Redesigning a minibinder against a Bacillales sigma factor

The target is an RNA polymerase ECF-type sigma factor from Bacillales, possibly only one domain of it.

Target sequence: MKEENVKPWLFRMRQGEEEAFQEVYRATRTYAYNLIYFLAPHKQDVDDMMSEVYVELIRSIDRYDVEQPFIPWFNGLIVRQVRNWNRSIWRRFRLLERVKEKGYEAPVAGMEDKLGAISDELEVIPAVEKLSFKLKEIVVLRYYQNCSLEEIAAILQIPLGTVKSRHHLAMKKLREHFEHRINPEEASFHVH

Starting binder, 94 residues: DEEIKRFRRRVEREIAKGYLQLADFVEALKESPPSEAIKELAALGSRIGFKLLKSLKSMAKNADELTEESLDEYARQHDKYIEEFRAAKAEVER

Everything below is computed, not measured: a structure prediction model supplied the complexes, and its interface score, rather than an assay, decided whether each mutant counted as better or worse.

1. The first mutant carried two substitutions on binder helix 1, Glu14→Phe and Glu27→Met. It was predicted to bind far better than the starting design, and it became the baseline. Glu14 had no steady contact with the target, and neither did Phe14. Glu27 had formed a salt bridge with target Arg26 and lain against Arg26 and Arg29; Met27 gave up the charge pairing and rested on Tyr25 and Arg26 instead. A plausible reason for the gain is that a greasy, flexible side chain suits the face of Tyr25, but the binder also shifted its pose, and the two substitutions were not separated.

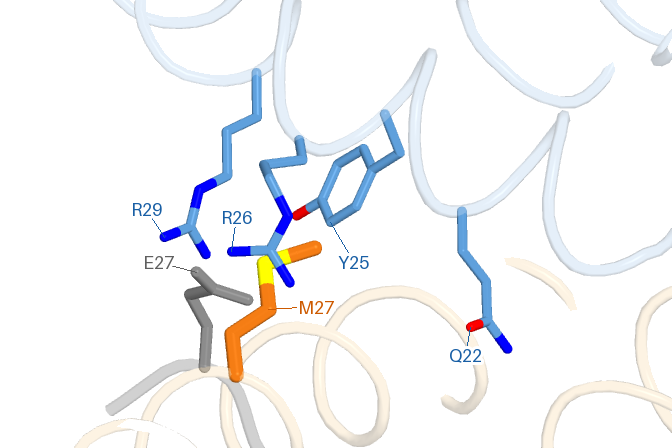
Close-up of Glu27→Met, with the old side chain in gray, the new one in orange and target residues Gln22, Tyr25, Arg26 and Arg29 in blue. These views use one predicted model apiece and draw its polar contacts as dashes; the description keeps to bonds found in a majority of the models.

2. The next mutant combined Arg6→Glu and Ala28→Glu on helix 1 with Ala60→Gln on helix 2. It was expected to hurt affinity badly, so the baseline stayed as it was. None of the three original residues had a steady contact with the target, and the model settled on no reliable complex for the mutant. The contacts therefore don't explain the loss, and it can't be assigned to any one of the three.

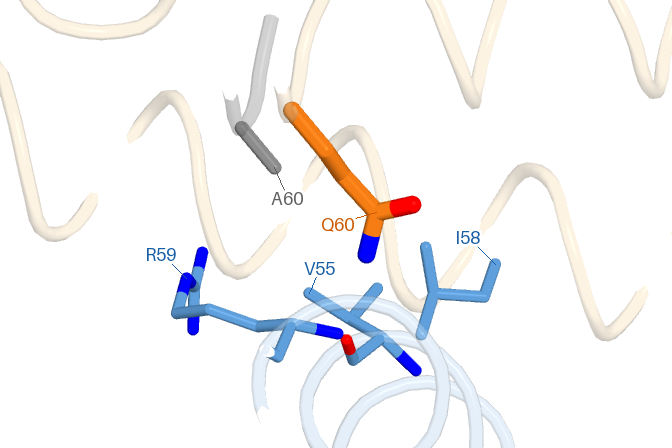
Close-up of Ala60→Gln, with the mutant laid onto the earlier design's pose and target residues Val55, Ile58 and Arg59 drawn.

3. Here Ala28→Glu returned, this time with Ile82→Leu on helix 3. The pair was predicted to bind far worse, and neither substitution was kept. Ala28 and Ile82 both lacked steady target contacts in the baseline, and again the mutant gave no trustworthy complex to inspect. Ile to Leu is a mild change, a reshuffling of the same greasy bulk, yet nothing in the contacts shows which substitution did the damage.

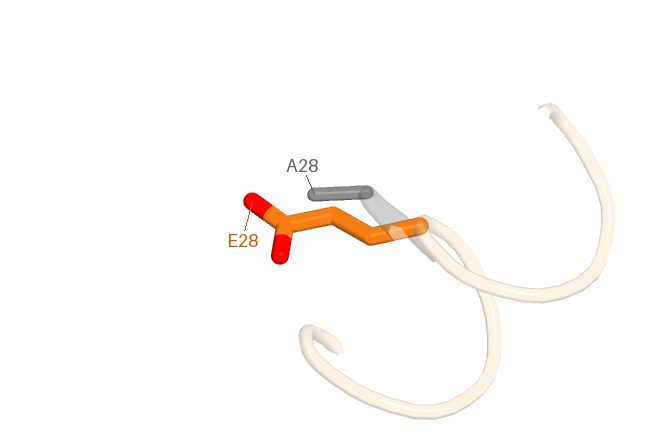
Close-up of Ala28→Glu, where no target residue is close enough to be drawn.

4. Two helix 1 positions changed together: Arg8→Asn and Met27→Tyr. Affinity was expected to fall sharply, and the baseline was retained. Arg8 sat near target Arg59, a like-charge pairing that Asn would remove, so on charge alone some relief might have been expected. Met27 lay against Tyr25 and Arg26. One possibility is that the bulkier, more rigid Tyr fitted less well there, but with no dependable pose and two changes at once, that remains a guess.

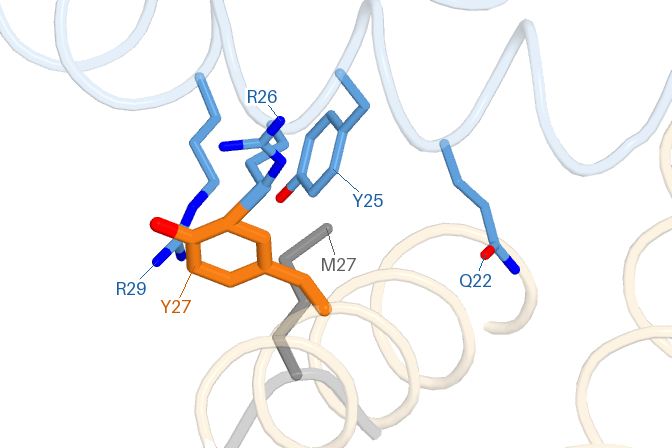
Close-up of Met27→Tyr, with target residues Gln22, Tyr25, Arg26 and Arg29 drawn.

5. This mutant joined Arg10→Glu on helix 1, Ala60→Gln on helix 2 and Lys80→Ala on helix 3. It was predicted to bind better, and all three substitutions were carried into a new baseline. Only position 60 gained a direct contact: the Gln60 side chain hydrogen-bonded to the backbone of target Val55 and lay against Arg59, where Ala60 had reached nothing. Positions 10 and 80 had no steady contact before or after. Elsewhere, binder Arg9 no longer sat close to Arg59, which removed a like-charge clash. The new hydrogen bond may account for part of the gain, though the three were not tested apart. Gln60 had also been present in the second mutant, so it is no guarantee of success.

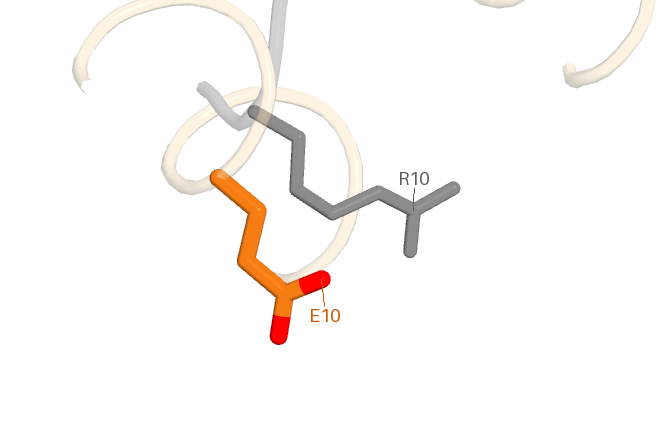
Close-up of Arg10→Glu, where no target residue is close enough to be drawn.

6. Asp24→Asn and Met27→Phe on helix 1 were combined with Leu53→Ile on helix 2. The mutant was predicted to bind far worse, and the baseline held. Asp24 had been doing two jobs, hydrogen-bonding to target Tyr25 and forming a salt bridge with Arg29. Met27 covered Tyr25, Arg26 and Arg29, while Leu53 rested on Phe21. Asn is neutral and cannot keep the salt bridge, which may have contributed, but all three positions touched the target and the predicted complex was unreliable, so the blame can't be divided.

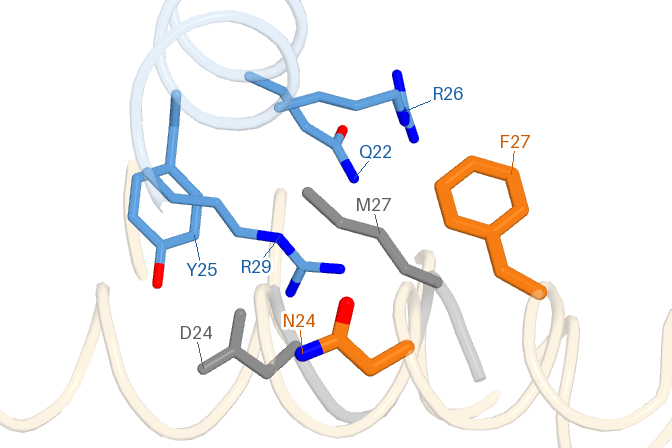
Close-up of Asp24→Asn and Met27→Phe, with the mutant laid onto the earlier design's pose and target residues Gln22, Tyr25, Arg26 and Arg29 drawn.

7. Three helix 1 substitutions came next: Glu3→Gln, Lys17→Met and, once more, Met27→Phe. Together they were expected to reduce affinity severely, and none was adopted. Glu3 had no steady contact. Lys17 formed a salt bridge with target Asp48, and Met, being uncharged, cannot replace it; that loss is a reasonable suspect. Phe27 is another, having now appeared in two failed combinations, but neither was tested alone and the model offered no firm pose.

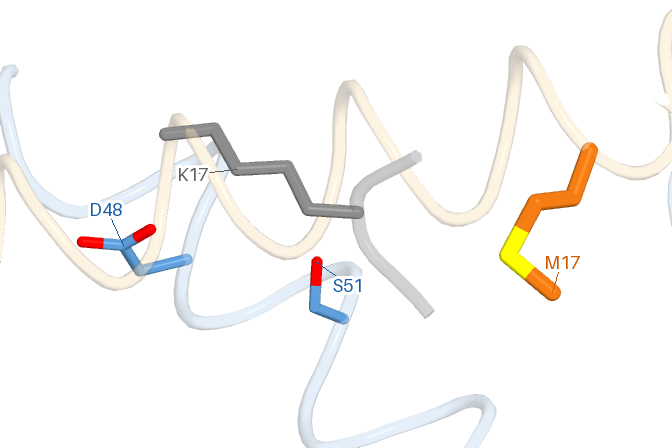
Close-up of Lys17→Met, with the mutant laid onto the earlier design's pose and target residues Asp48 and Ser51 drawn.

8. A single substitution followed on helix 1, Phe7→Leu. It was predicted to bind worse, so Phe7 stayed. The contacts do not explain this: Phe7 had no steady target contact, whereas Leu7 gained one with target Phe93. The pose shifted as well, and an added contact evidently did not make up for whatever was lost in the move.

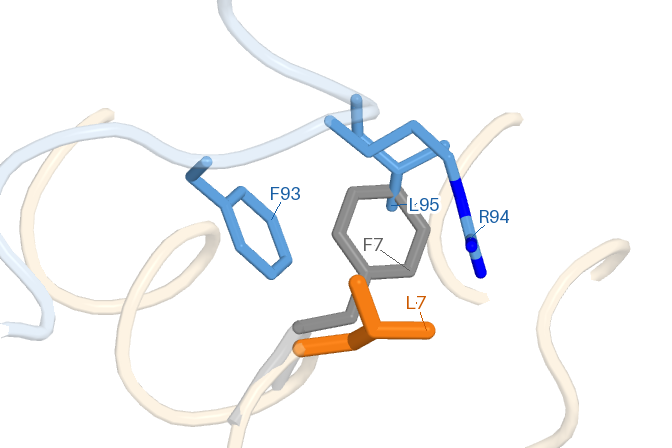
Close-up of Phe7→Leu, with the old binder laid onto the new pose and target residues Phe93, Arg94 and Leu95 drawn.

9. Arg6→Phe and Arg13→Gln, both on helix 1, were tried together. The mutant was expected to hurt binding, and the baseline was unchanged. Phe6 picked up target Leu95, where Arg6 had touched nothing steadily. Arg13 had made a salt bridge with Glu52 and lain against Ser51, Glu52 and Trp85; Gln13 kept only a hydrogen bond and packing at Glu52. Swapping a charged partner for a neutral one opposite an acidic residue probably cost something, although the pose also shifted, bringing Phe50 onto Glu19 and Leu53 onto Glu18.

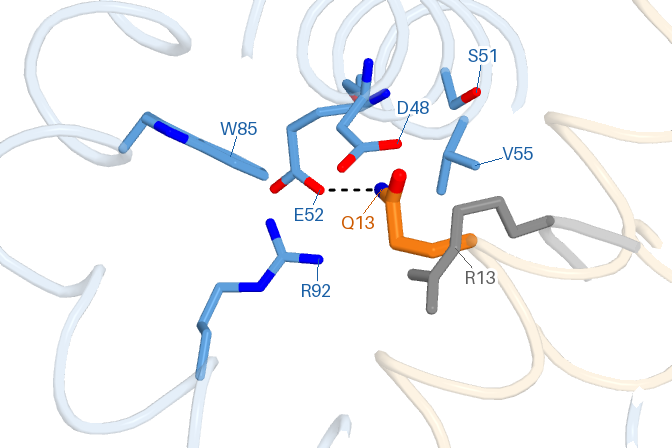
Close-up of Arg13→Gln, with target residues Asp48, Ser51, Glu52, Val55, Trp85 and Arg92 drawn.

10. Position 13 changed again, as Arg13→Leu, alongside Val26→Thr on the same helix. This pair was predicted to bind far worse, and both were dropped. Leu13 still lay against Ser51 and Glu52 but lost the salt bridge and Trp85. Val26 had made only marginal contact with target Gln22, and Thr26 made none. The shifted pose gained contacts from Gln21 to Pro107, Phe25 to Val108 and Leu53 to Glu18, which did not rescue it. A greasy side chain beside acidic Glu52 is a likely weakness, with Thr26 an unresolved contributor.

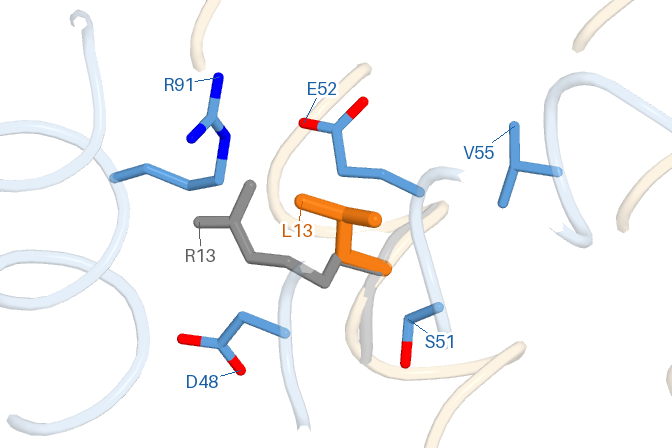
Close-up of Arg13→Leu, with the old binder laid onto the new pose and target residues Asp48, Ser51, Glu52, Val55 and Arg91 drawn.

11. One helix 1 residue was altered here, Tyr19→Met. It was predicted to bind better, and Met19 joined the baseline. Both side chains rested on target Phe21, so the direct contact survived. Around it, Leu20 now also reached Phe21, Val26 lay against Gln22, and Ser46 hydrogen-bonded to Gln22. The slimmer, more flexible Met may let its neighbors settle closer, and as the only change it can be credited with the gain.

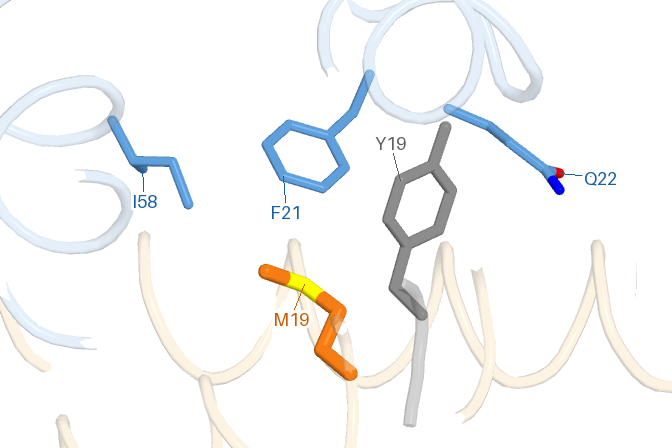
Close-up of Tyr19→Met, with target residues Phe21, Gln22 and Ile58 drawn.

12. The same position was changed once more, as Met19→Ser. On its own, this was expected to reduce affinity drastically, and Met19 was kept. Ser is small and polar, so it offers little to cover greasy Phe21. That fits the result, though the model gave no confident complex in which to see what replaced the contact.

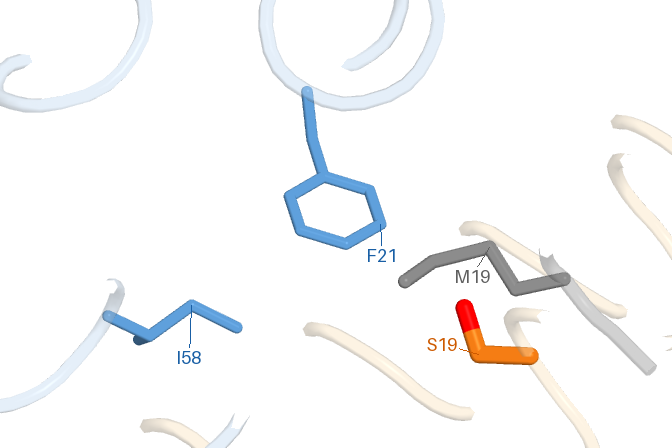
Close-up of Met19→Ser, with target residues Phe21 and Ile58 drawn.

13. Ala23→Phe and Met27→Glu on helix 1 were paired with Leu52→Asn on helix 2. The prediction was essentially level with the baseline, which was kept. Phe23 widened the contact from Tyr25 alone to Phe21, Gln22 and Tyr25. Glu27 regained the salt bridge with Arg26 and lay against Arg26 and Arg29, but left Tyr25. Position 52 touched nothing either way. Phe25 reached Val108, Glu31 formed a salt bridge with Lys114, and Phe50 moved onto Glu19, while Phe50 lost Gly16 and Glu17 and Val26 lost Gln22. Gains and losses may simply have balanced.

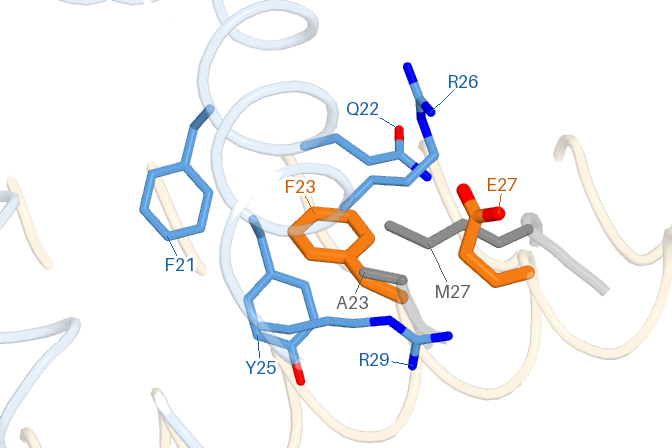
Close-up of Met27→Glu and Ala23→Phe, with target residues Phe21, Gln22, Tyr25, Arg26 and Arg29 drawn.

14. Arg6→Glu on helix 1 was combined with Ala37→Asp on helix 2. No real change in affinity was expected, and the baseline remained. Arg6 had lain against target Trp90; Glu6 turned to Arg91 and formed a salt bridge with it. Position 37 had no steady contact in either design. The pose shifted, with Glu10 meeting Arg92 and Asp24 meeting Met111. Trading an aromatic contact for a charge pair seems to have been roughly neutral here.

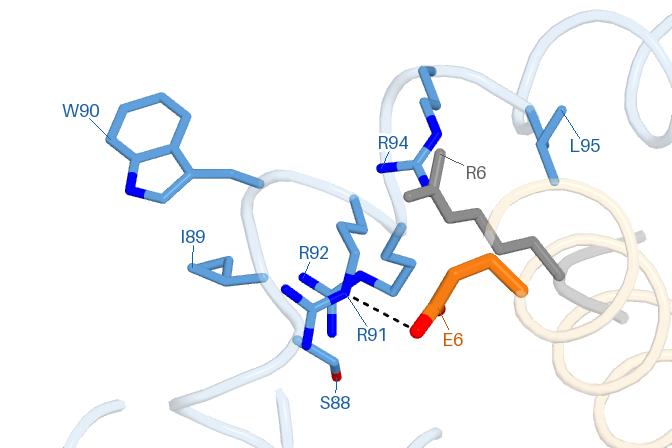
Close-up of Arg6→Glu, with target residues Ser88, Ile89, Trp90, Arg91, Arg92, Arg94 and Leu95 drawn.

15. Arg6→Glu appeared again, now with Ala28→Glu, both on helix 1. This mutant too was predicted to bind about as well as the baseline, which was not replaced. Glu6 once more exchanged Trp90 for a salt bridge with Arg91. Position 28 grazed target Lys114 with either side chain, so the added negative charge formed no firm pairing. Gln21 gained Met111 and His78 gained Tyr104, while Phe50 lost Glu17. As before, the exchange at position 6 looks close to even.

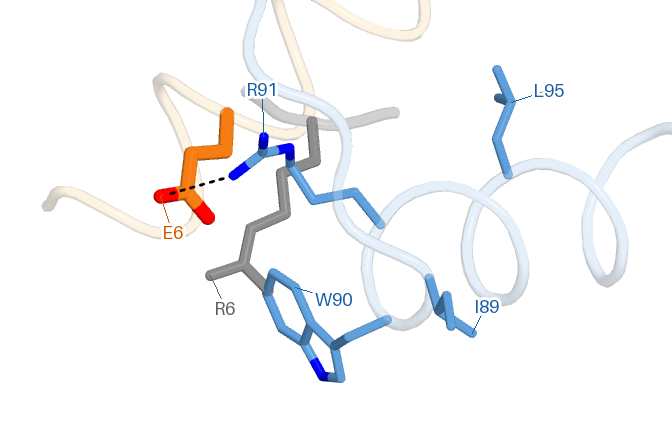
Close-up of Arg6→Glu, with target residues Ile89, Trp90, Arg91 and Leu95 drawn.

The best design overall was the Tyr19→Met mutant, which also carried Arg10→Glu, Glu14→Phe, Glu27→Met, Ala60→Gln and Lys80→Ala. It was predicted to bind far better than the starting design.

Final binder: DEEIKRFRREVERFIAKGMLQLADFVMALKESPPSEAIKELAALGSRIGFKLLKSLKSMQKNADELTEESLDEYARQHDAYIEEFRAAKAEVER

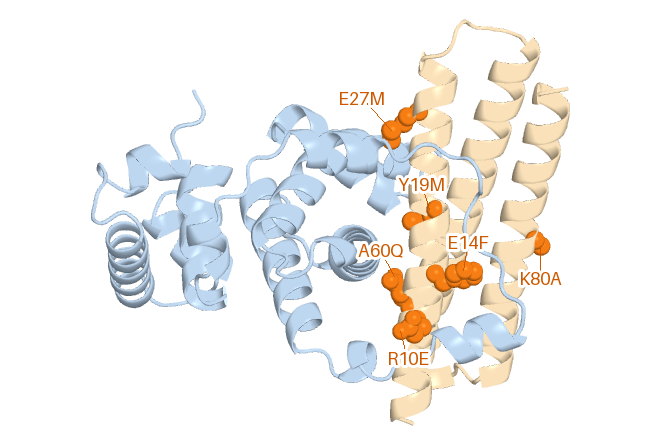
The whole final complex, with the target in pale blue, the binder in pale orange and the side chains that differ from the starting design as orange spheres.

What the predictions favor is a binder whose helix 1 carries most of the interface. At position 19, facing target Phe21, they favor a flexible greasy side chain: Met beat Tyr and Ser failed, each tested alone. Position 7 prefers Phe to Leu, also tested alone. Position 13 appears to want Arg, which can pair with Glu52, since both neutral replacements did worse, though each had a companion substitution.

Position 27 is less settled. Met and Glu each appeared in designs that scored well, while Tyr and Phe appeared only in failures, always with other changes, so aromatics there are best treated with caution. Keeping Asp24 near Tyr25 and Arg29 and a positive charge at position 17 is sensible but not proven. Position 6 tolerates Arg or Glu in the final background. On helix 2, Gln60 offers a useful hydrogen bond to the backbone of Val55, with its own contribution still unisolated.

The things to avoid are a small polar residue against Phe21, loss of positive charge beside Glu52, and the assumption that one more contact means a better binder: several mutants gained contacts and were still predicted to bind worse.